# Shaping a minibinder against a halobacterial PFL domain

Our target was a PFL domain-containing protein from Halobacteria.

Target sequence: MTELPDERQLVVQAQSRLEEWTNGARTRAYVELFEGEDPLLAPEEMRRLDSLDSAMERGGGDGVWGTDQYGIHTTGGGSIGVVCVYHPQITADSVLRGDDGIDDETEERLNAALWRYSERVATLIADQLDEFVDRTER

Starting binder: MSREAERLLEEVFREAGKAFRQGLNVVALILPDGRMVQVAVPPEEVEEARRAFEEMLEEEERRAR

Modelled complex:
């Protein structure tokens, strides 16, 4: 006997796809913006971000590359029949807030780069949503 | 996954794609009978919308018993 669809399966499916797309978008944006022939930041600036990321993770945070600032969050907030699809958020005008002994000029450059990264992640996720819709309509 | 579930998922994601390009979030309520209500709201309004939809879902589940 064929079971009727239920809201829990829909929520689980949506969450799984969003997680896959978010992880892919973060990786692609990183490669596009920070690797290759014309990286957005100099090598010493990237090392600075990686050091800060590691320190933040040791402190229990999600780091500068974490999904809290750039990713789509999960659906369903505890309810089976409610699906929330969150825009990747830039939750402040800066990710770095004067921590860890960096000067203001450097912090501004690093946060500007992280803002560009956030915008690219959001665009890539939106592209994946469009592609999903186009594929299922065919 | 059933064809109806695929249609609901597609609709939620279609609206999410539109909303994302405008900096908005989507909250969708899917009722036991398959009806769906969606809103696209600024991030600061998501919790209120989610809470309202959860209350609506609870009421619908009581009526469906």
């Amino acid at each position: 006997m064929t079971e009727l669809p239920d809201e829990r399966q829909l929520v689980v499916q949506a969450q799984s796809r969003l997680e896959e797309w978010t992880n892919g978008a973060r990786t692609r944006a990183y490669v596009e913006l920070f690797e290759g022939e014309d990286p957005l930041l100099a090598p010493e600036e990237m090392r600075r971000l990686d050091s800060l990321d590691s320190a933040m993770e040791r402190g229990g945070g999600d780091g500068v590359w974490g999904t809290d600032q750039y990713g789509i969050h999960t659906t369903g907030g505890g309810s089976i029949g409610v699906v929330c699809v969150y825009h990747p958020q830039i939750t402040a005008d800066s990710v770095l807030r004067g921590d860890d002994g960096i000067d203001d000029e450097t912090e501004e450059r690093l946060n500007a780069a992280l803002w560009r990264y956030s915008e690219r992640v959001a665009t890539l996720i939106a592209d994946q949503l469009d592609e999903f819709v186009d594929r299922t309509e065919r | 996954m059933s064809r109806e579930a695929e249609r609901l998922l597609e609709e939620v994601f279609r609206e999410a794609g539109k909303a994302f390009r405008q900096g908005l979030n989507v909250v969708a309520l899917i009722l036991p009978d398959g009806r769906m209500v969606q809103v696209a709201v600024p991030p600061e309004e998501v919790e209120e919308a989610r809470r309202a939809f959860e209350e609506m879902l609870e009421e619908e589940e009581r009526r469906a018993r």

Every structure and outcome here was predicted rather than measured, so real binding may differ.

## The loop and the first helix

We began with L24W, in a loop of the binder. Basically, L24W pushed predicted binding nowhere. Leucine had only grazed the target's H87, and the much larger tryptophan did no more, while the binder's N25 and F53 lost their packing against the target's H87 and V82. The starting design remained our baseline.

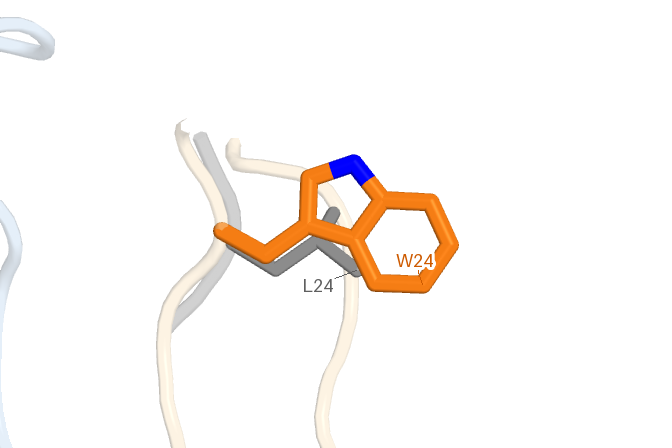
L24W, with the old side chain gray and the new one orange; target residues, blue in other close-ups, are too distant to appear. These views use one predicted model apiece and draw its polar contacts as dashes; some don't hold up in repeat predictions, and the text doesn't count them.

Round two paired F20R, in the first helix, with A28H, in the strand. With both in place, the binder underperformed the baseline in the prediction. F20 had nestled among the target's I72, V85 through P88, I125 and L129, and A28 had made a backbone hydrogen bond to the target's V83. The variant could not be placed reliably. A charge in that largely oily pocket was a plausible cause, but the histidine may have contributed, and we kept neither.

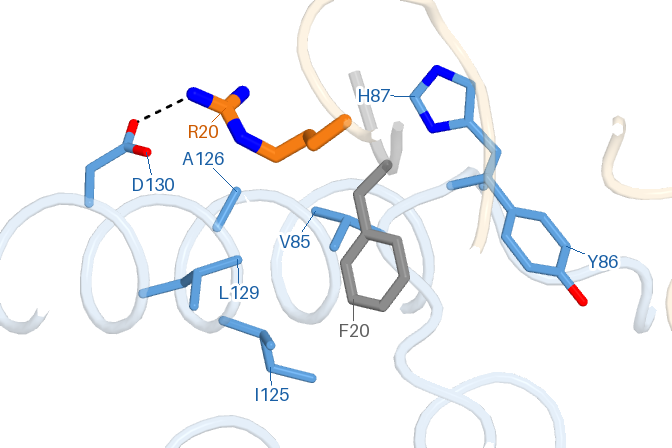
F20R beside the target's V85, Y86, H87, I125 and L129.

## Along the two helices

Next came E54Y, in the second helix. With it, the binder was expected to grip the target about the same. The glutamate had skimmed the target's V82, whereas tyrosine rested on it and hydrogen-bonded to the target's T75. Those added contacts brought no evident benefit, and the baseline stood.

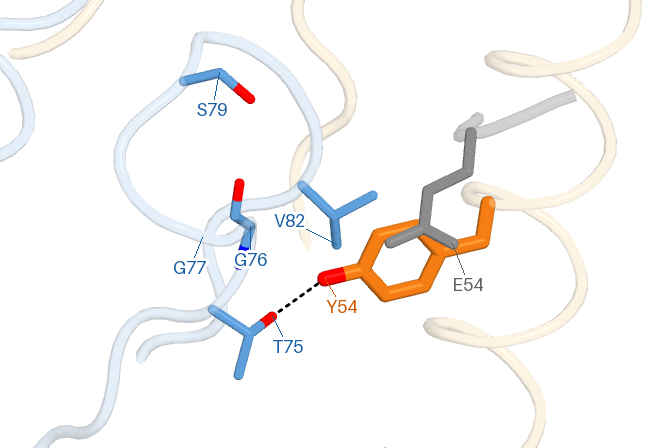
E54Y near the target's T75, S79 and V82.

Round four tried A16F, in the first helix. Predicted affinity for this variant stayed about the same. Alanine had touched the target's V85, and phenylalanine also reached its L18, V83 and L129. However, the binder's F20 lost a backbone hydrogen bond to the target's H87, and its V27 came away from the target's C84. Perhaps gains and losses cancelled. We kept alanine.

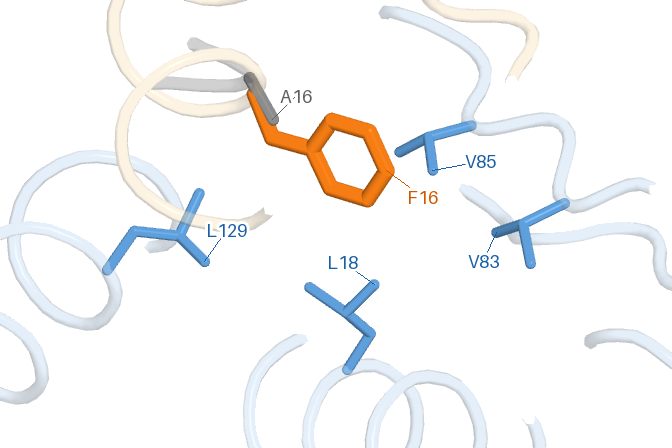
A16F among the target's L18, V83, V85 and L129.

Then came R21P, in the same helix. If proline was introduced here, the prediction said, binding would weaken. Arginine had leaned on the target's A126 and formed salt bridges with its D127 and D130, and the variant had no dependable placement. Proline cannot make those bridges and also disrupts helices, so either effect could have been responsible. Arginine stayed.

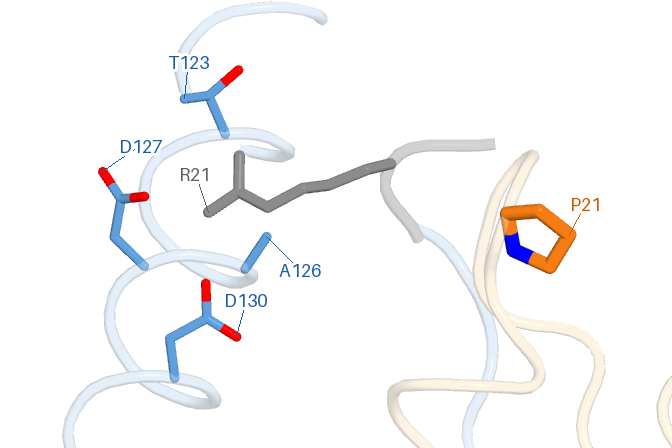
R21P, laid onto the earlier design's pose, near the target's A126, D127 and D130.

## The face of the first helix

Round six was E6Q. Basically, this change pushed predicted binding upward. Glutamate had made no lasting contact, and glutamine only brushed the target's L10 and T136, so the contacts did not explain the gain. Removing a negative charge near an acidic target may have helped. E6Q entered the baseline.

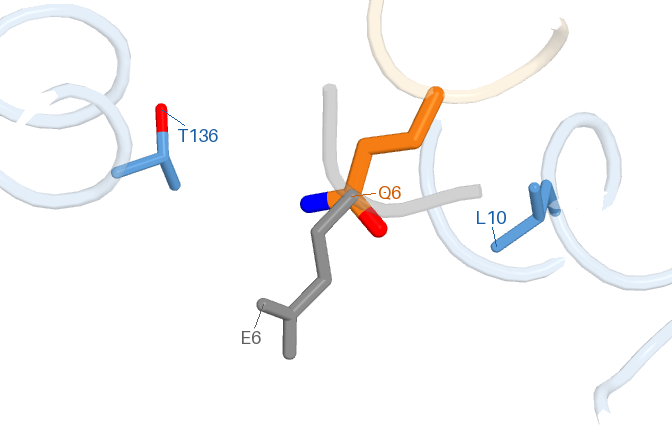
E6Q with the target's L10 and T136.

We then came to F20S. With serine in place, the modelled binder underperformed the baseline. The phenylalanine had lain against the target's V85, Y86, H87 and I125, and without it no convincing bound arrangement emerged. This change came alone, suggesting that a small polar group could not replace the large hydrophobic ring. We kept F20.

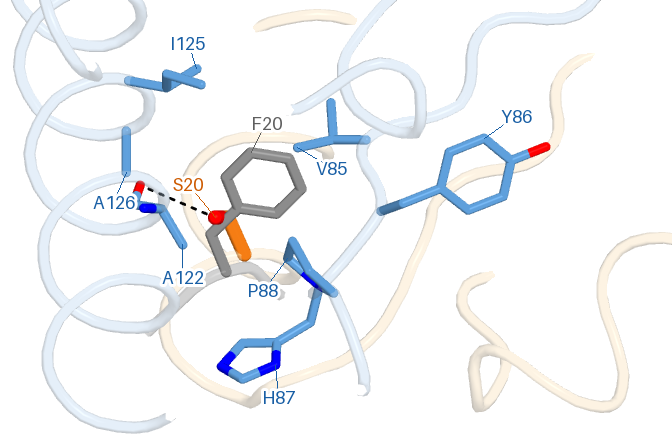
F20S amid the target's V85, Y86, H87, P88 and I125.

Round eight combined E10Y and G17A. With these, the binder was predicted to grip the target better. At binder position 10, tyrosine gave up glutamate's hydrogen bond to the target's T136 but lay against both T136 and F132. At position 17, alanine settled onto the target's A126 and L129, which glycine had scarcely reached. Better hydrophobic coverage or a steadier helix could have explained it, though we could not separate the changes. Both were carried forward.

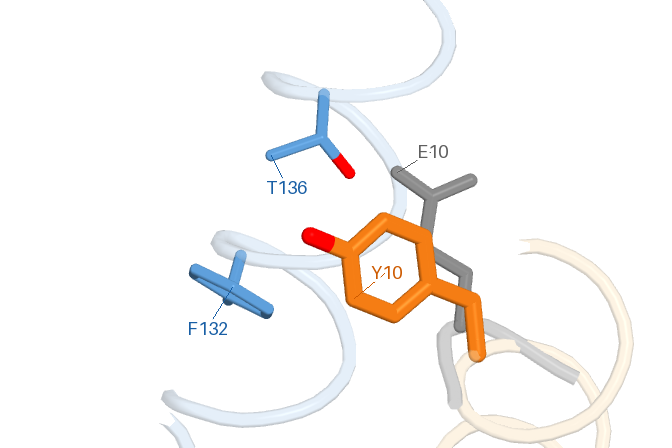
E10Y alongside the target's F132 and T136.

Next was R14V. Predicted affinity for the variant went down sharply. Arginine had formed a salt bridge with the target's E137, and with valine the binder's position became uncertain. Losing that charge pair probably mattered, and valine's branched side chain is also a poor fit for helices. The baseline was unchanged.

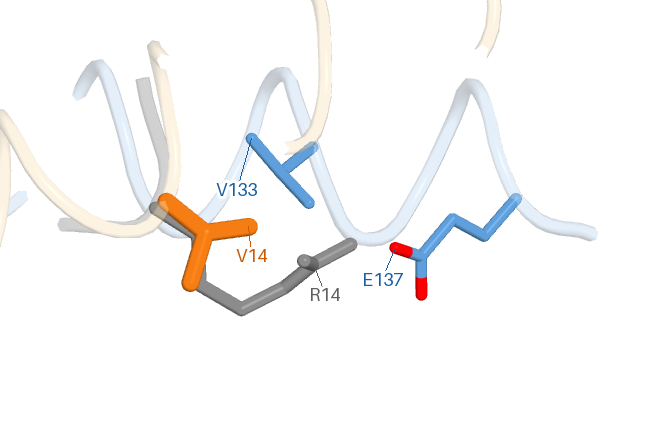
R14V near the target's V133 and E137.

## Across the helices and the strand

Round ten brought F20V in the first helix, L31H in the strand and L57M in the second helix. If all three were introduced, binding was expected to weaken. Valine kept the target's A122 and A126 and reached Y70, but lost V85, Y86, H87, I125 and L129. Binder residue 31 went from grazing the target's S79 to resting on I80, while residue 57 shifted from the target's T75 to G76 and I80. An underfilled pocket would fit the earlier F20 results, although valine was not tested alone. We dropped all three.

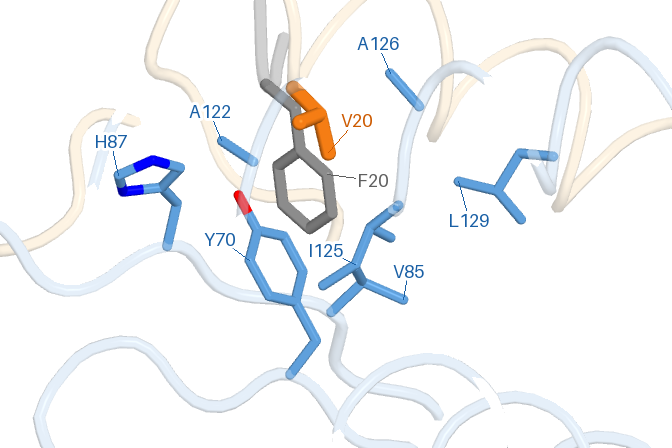
F20V with the target's Y70, V85, A122, A126 and L129.

Back in the first helix, we had A17E. Basically, it pushed predicted binding steeply downward. Alanine had fitted against the target's A126 and L129, whereas the glutamate variant found no trustworthy placement. The longer, charged side chain was probably both crowded and repelled by the target's nearby D127 and D130. Alanine stayed.

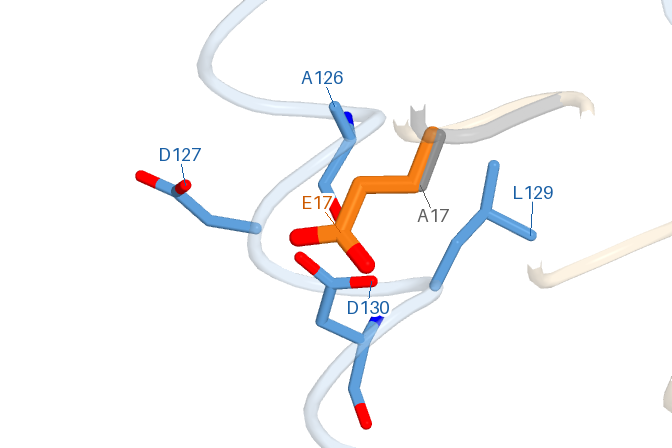
A17E, laid onto the earlier design's pose, beside the target's A126, D127, L129 and D130.

Round twelve joined R14M with two changes in the second helix, V46H and E47K. With these in place, the binder was computed to underperform the baseline. Methionine touched the target's V133 but gave up the bridge to E137. Histidine sat on the target's Y86, as valine had, and lysine replaced a faint contact with the target's Q69 by a salt bridge to D62. As with R14V, losing the E137 bridge may have hurt, but the other changes clouded that reading. None was kept.

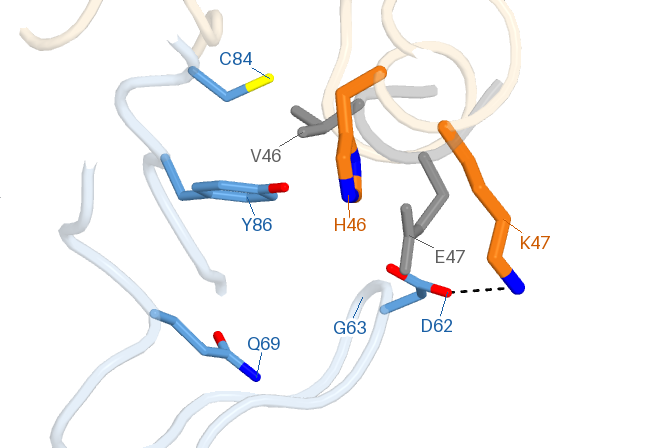
V46H and E47K near the target's D62, Q69, C84 and Y86.

Then came N25S, at the start of the strand. With serine, the modelled binder gripped the target better. Both side chains lay against the target's Y86 and hydrogen-bonded to the backbone of H87, so their own contacts offered no explanation. The binder's F20 did gain contact with the target's P88, possibly reflecting a closer fit. Serine joined the baseline.

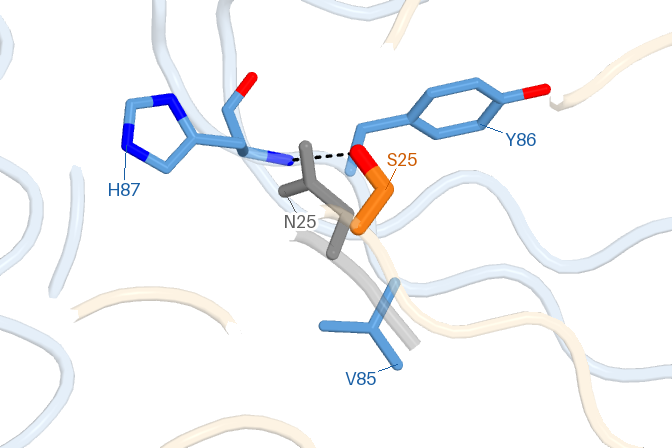
N25S beside the target's V85, Y86 and H87.

## Facing the target's helices

Round fourteen was Y10L, in the binder's first helix. Predicted affinity went up. Leucine stayed on the target's T136 and exchanged F132 for V133 and the target's own L10. Meanwhile, the binder's Q6 reached the target's D6 and E7, and its R14 regained the target's V133. A more compact hydrophobic group may have let the helix seat better, and we carried it forward.

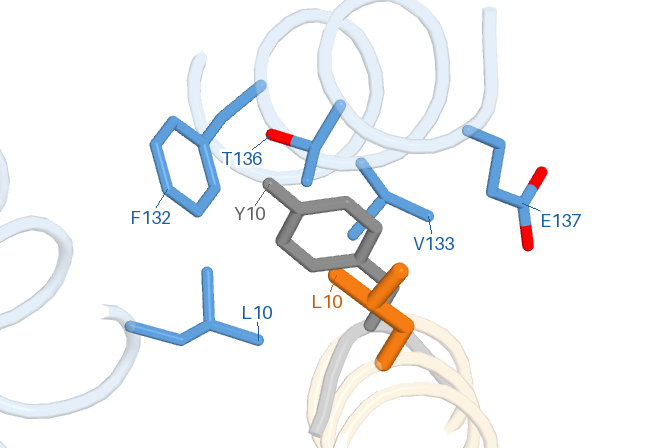
Y10L among the target's L10, F132, V133 and T136.

The next round combined L8F and F13E, in the first helix, with I30R in the strand. If these were introduced, the prediction said, binding would improve. Binder position 8, previously without a steady partner, now met the target's I80 and V83. Glutamate at 13 lost phenylalanine's contacts with the target's A14 and I72, kept L129 and F132, and formed a salt bridge with R17. Arginine at 30 preserved the backbone hydrogen bond to the target's G81, adding a bond to the backbone of I80 and a salt bridge with E7. New packing and complementary charges could each have contributed. All three entered the baseline.

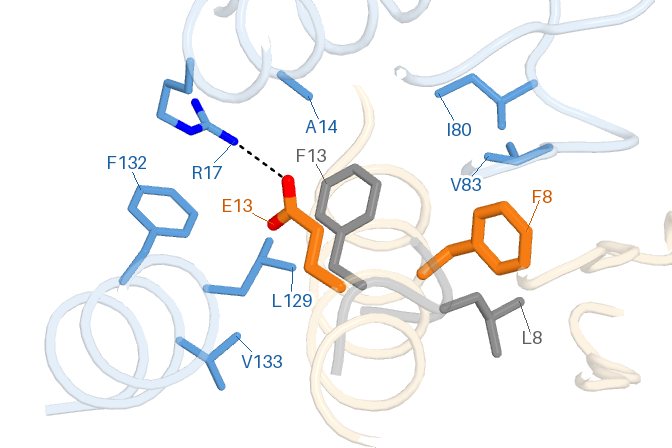
F13E and L8F with the target's R17, I80, V83, L129 and F132.

Round sixteen tried A17L in the binder. Basically, leucine pushed predicted binding far downward. It kept alanine's contact with the target's A126 but touched D130 in place of L129. The binder's R21 lost its bridge to the target's D130, and its L10 and E13 left the target's V133 and F132. Together with A17E, this suggested too little room for a large side chain, whether charged or oily. We kept alanine.

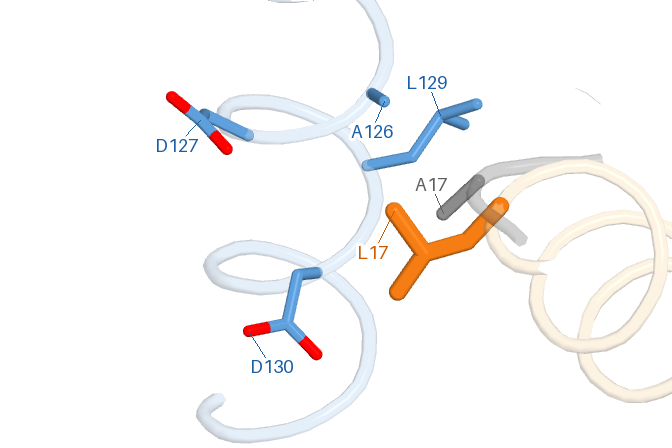
A17L beside the target's A126, D127, L129 and D130.

## The whole interface

The best design came from round fifteen and was predicted to bind far better than the start, in a confidently modelled complex. It carried E6Q, L8F, E10L, F13E, G17A, N25S and I30R.

Final binder: MSREAQRFLLEVEREAAKAFRQGLSVVALRLPDGRMVQVAVPPEEVEEARRAFEEMLEEEERRAR

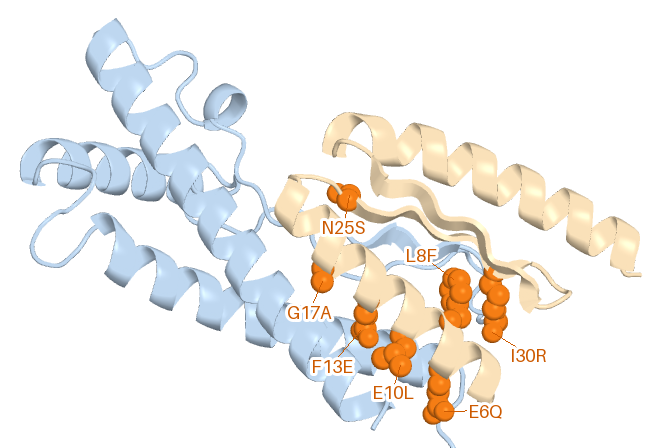
The final complex, with the target pale blue, the binder pale orange and the side chains that differ from the start as orange spheres.

So what did this target want? Along the binder's first helix, the predictions favored phenylalanine at 20 for the pocket around the target's V85 and I125, a small residue such as alanine at 17, leucine at 10, and neutral glutamine over glutamate at 6. They also favored arginines at 14 and 21, facing the target's E137, D127 and D130.

The binder's strand paired with the target's backbone through positions 26, 28 and 30, with serine preferred to asparagine at 25. An aromatic ring at 8, an acid at 13 and arginine at 30 were favored as a set. Extra bulk at binder positions 16, 24 or 54 brought no predicted gain. The changes the predictions argued against were crowding position 17, removing the ring at 20, and giving up the arginines that met the target's acidic helix.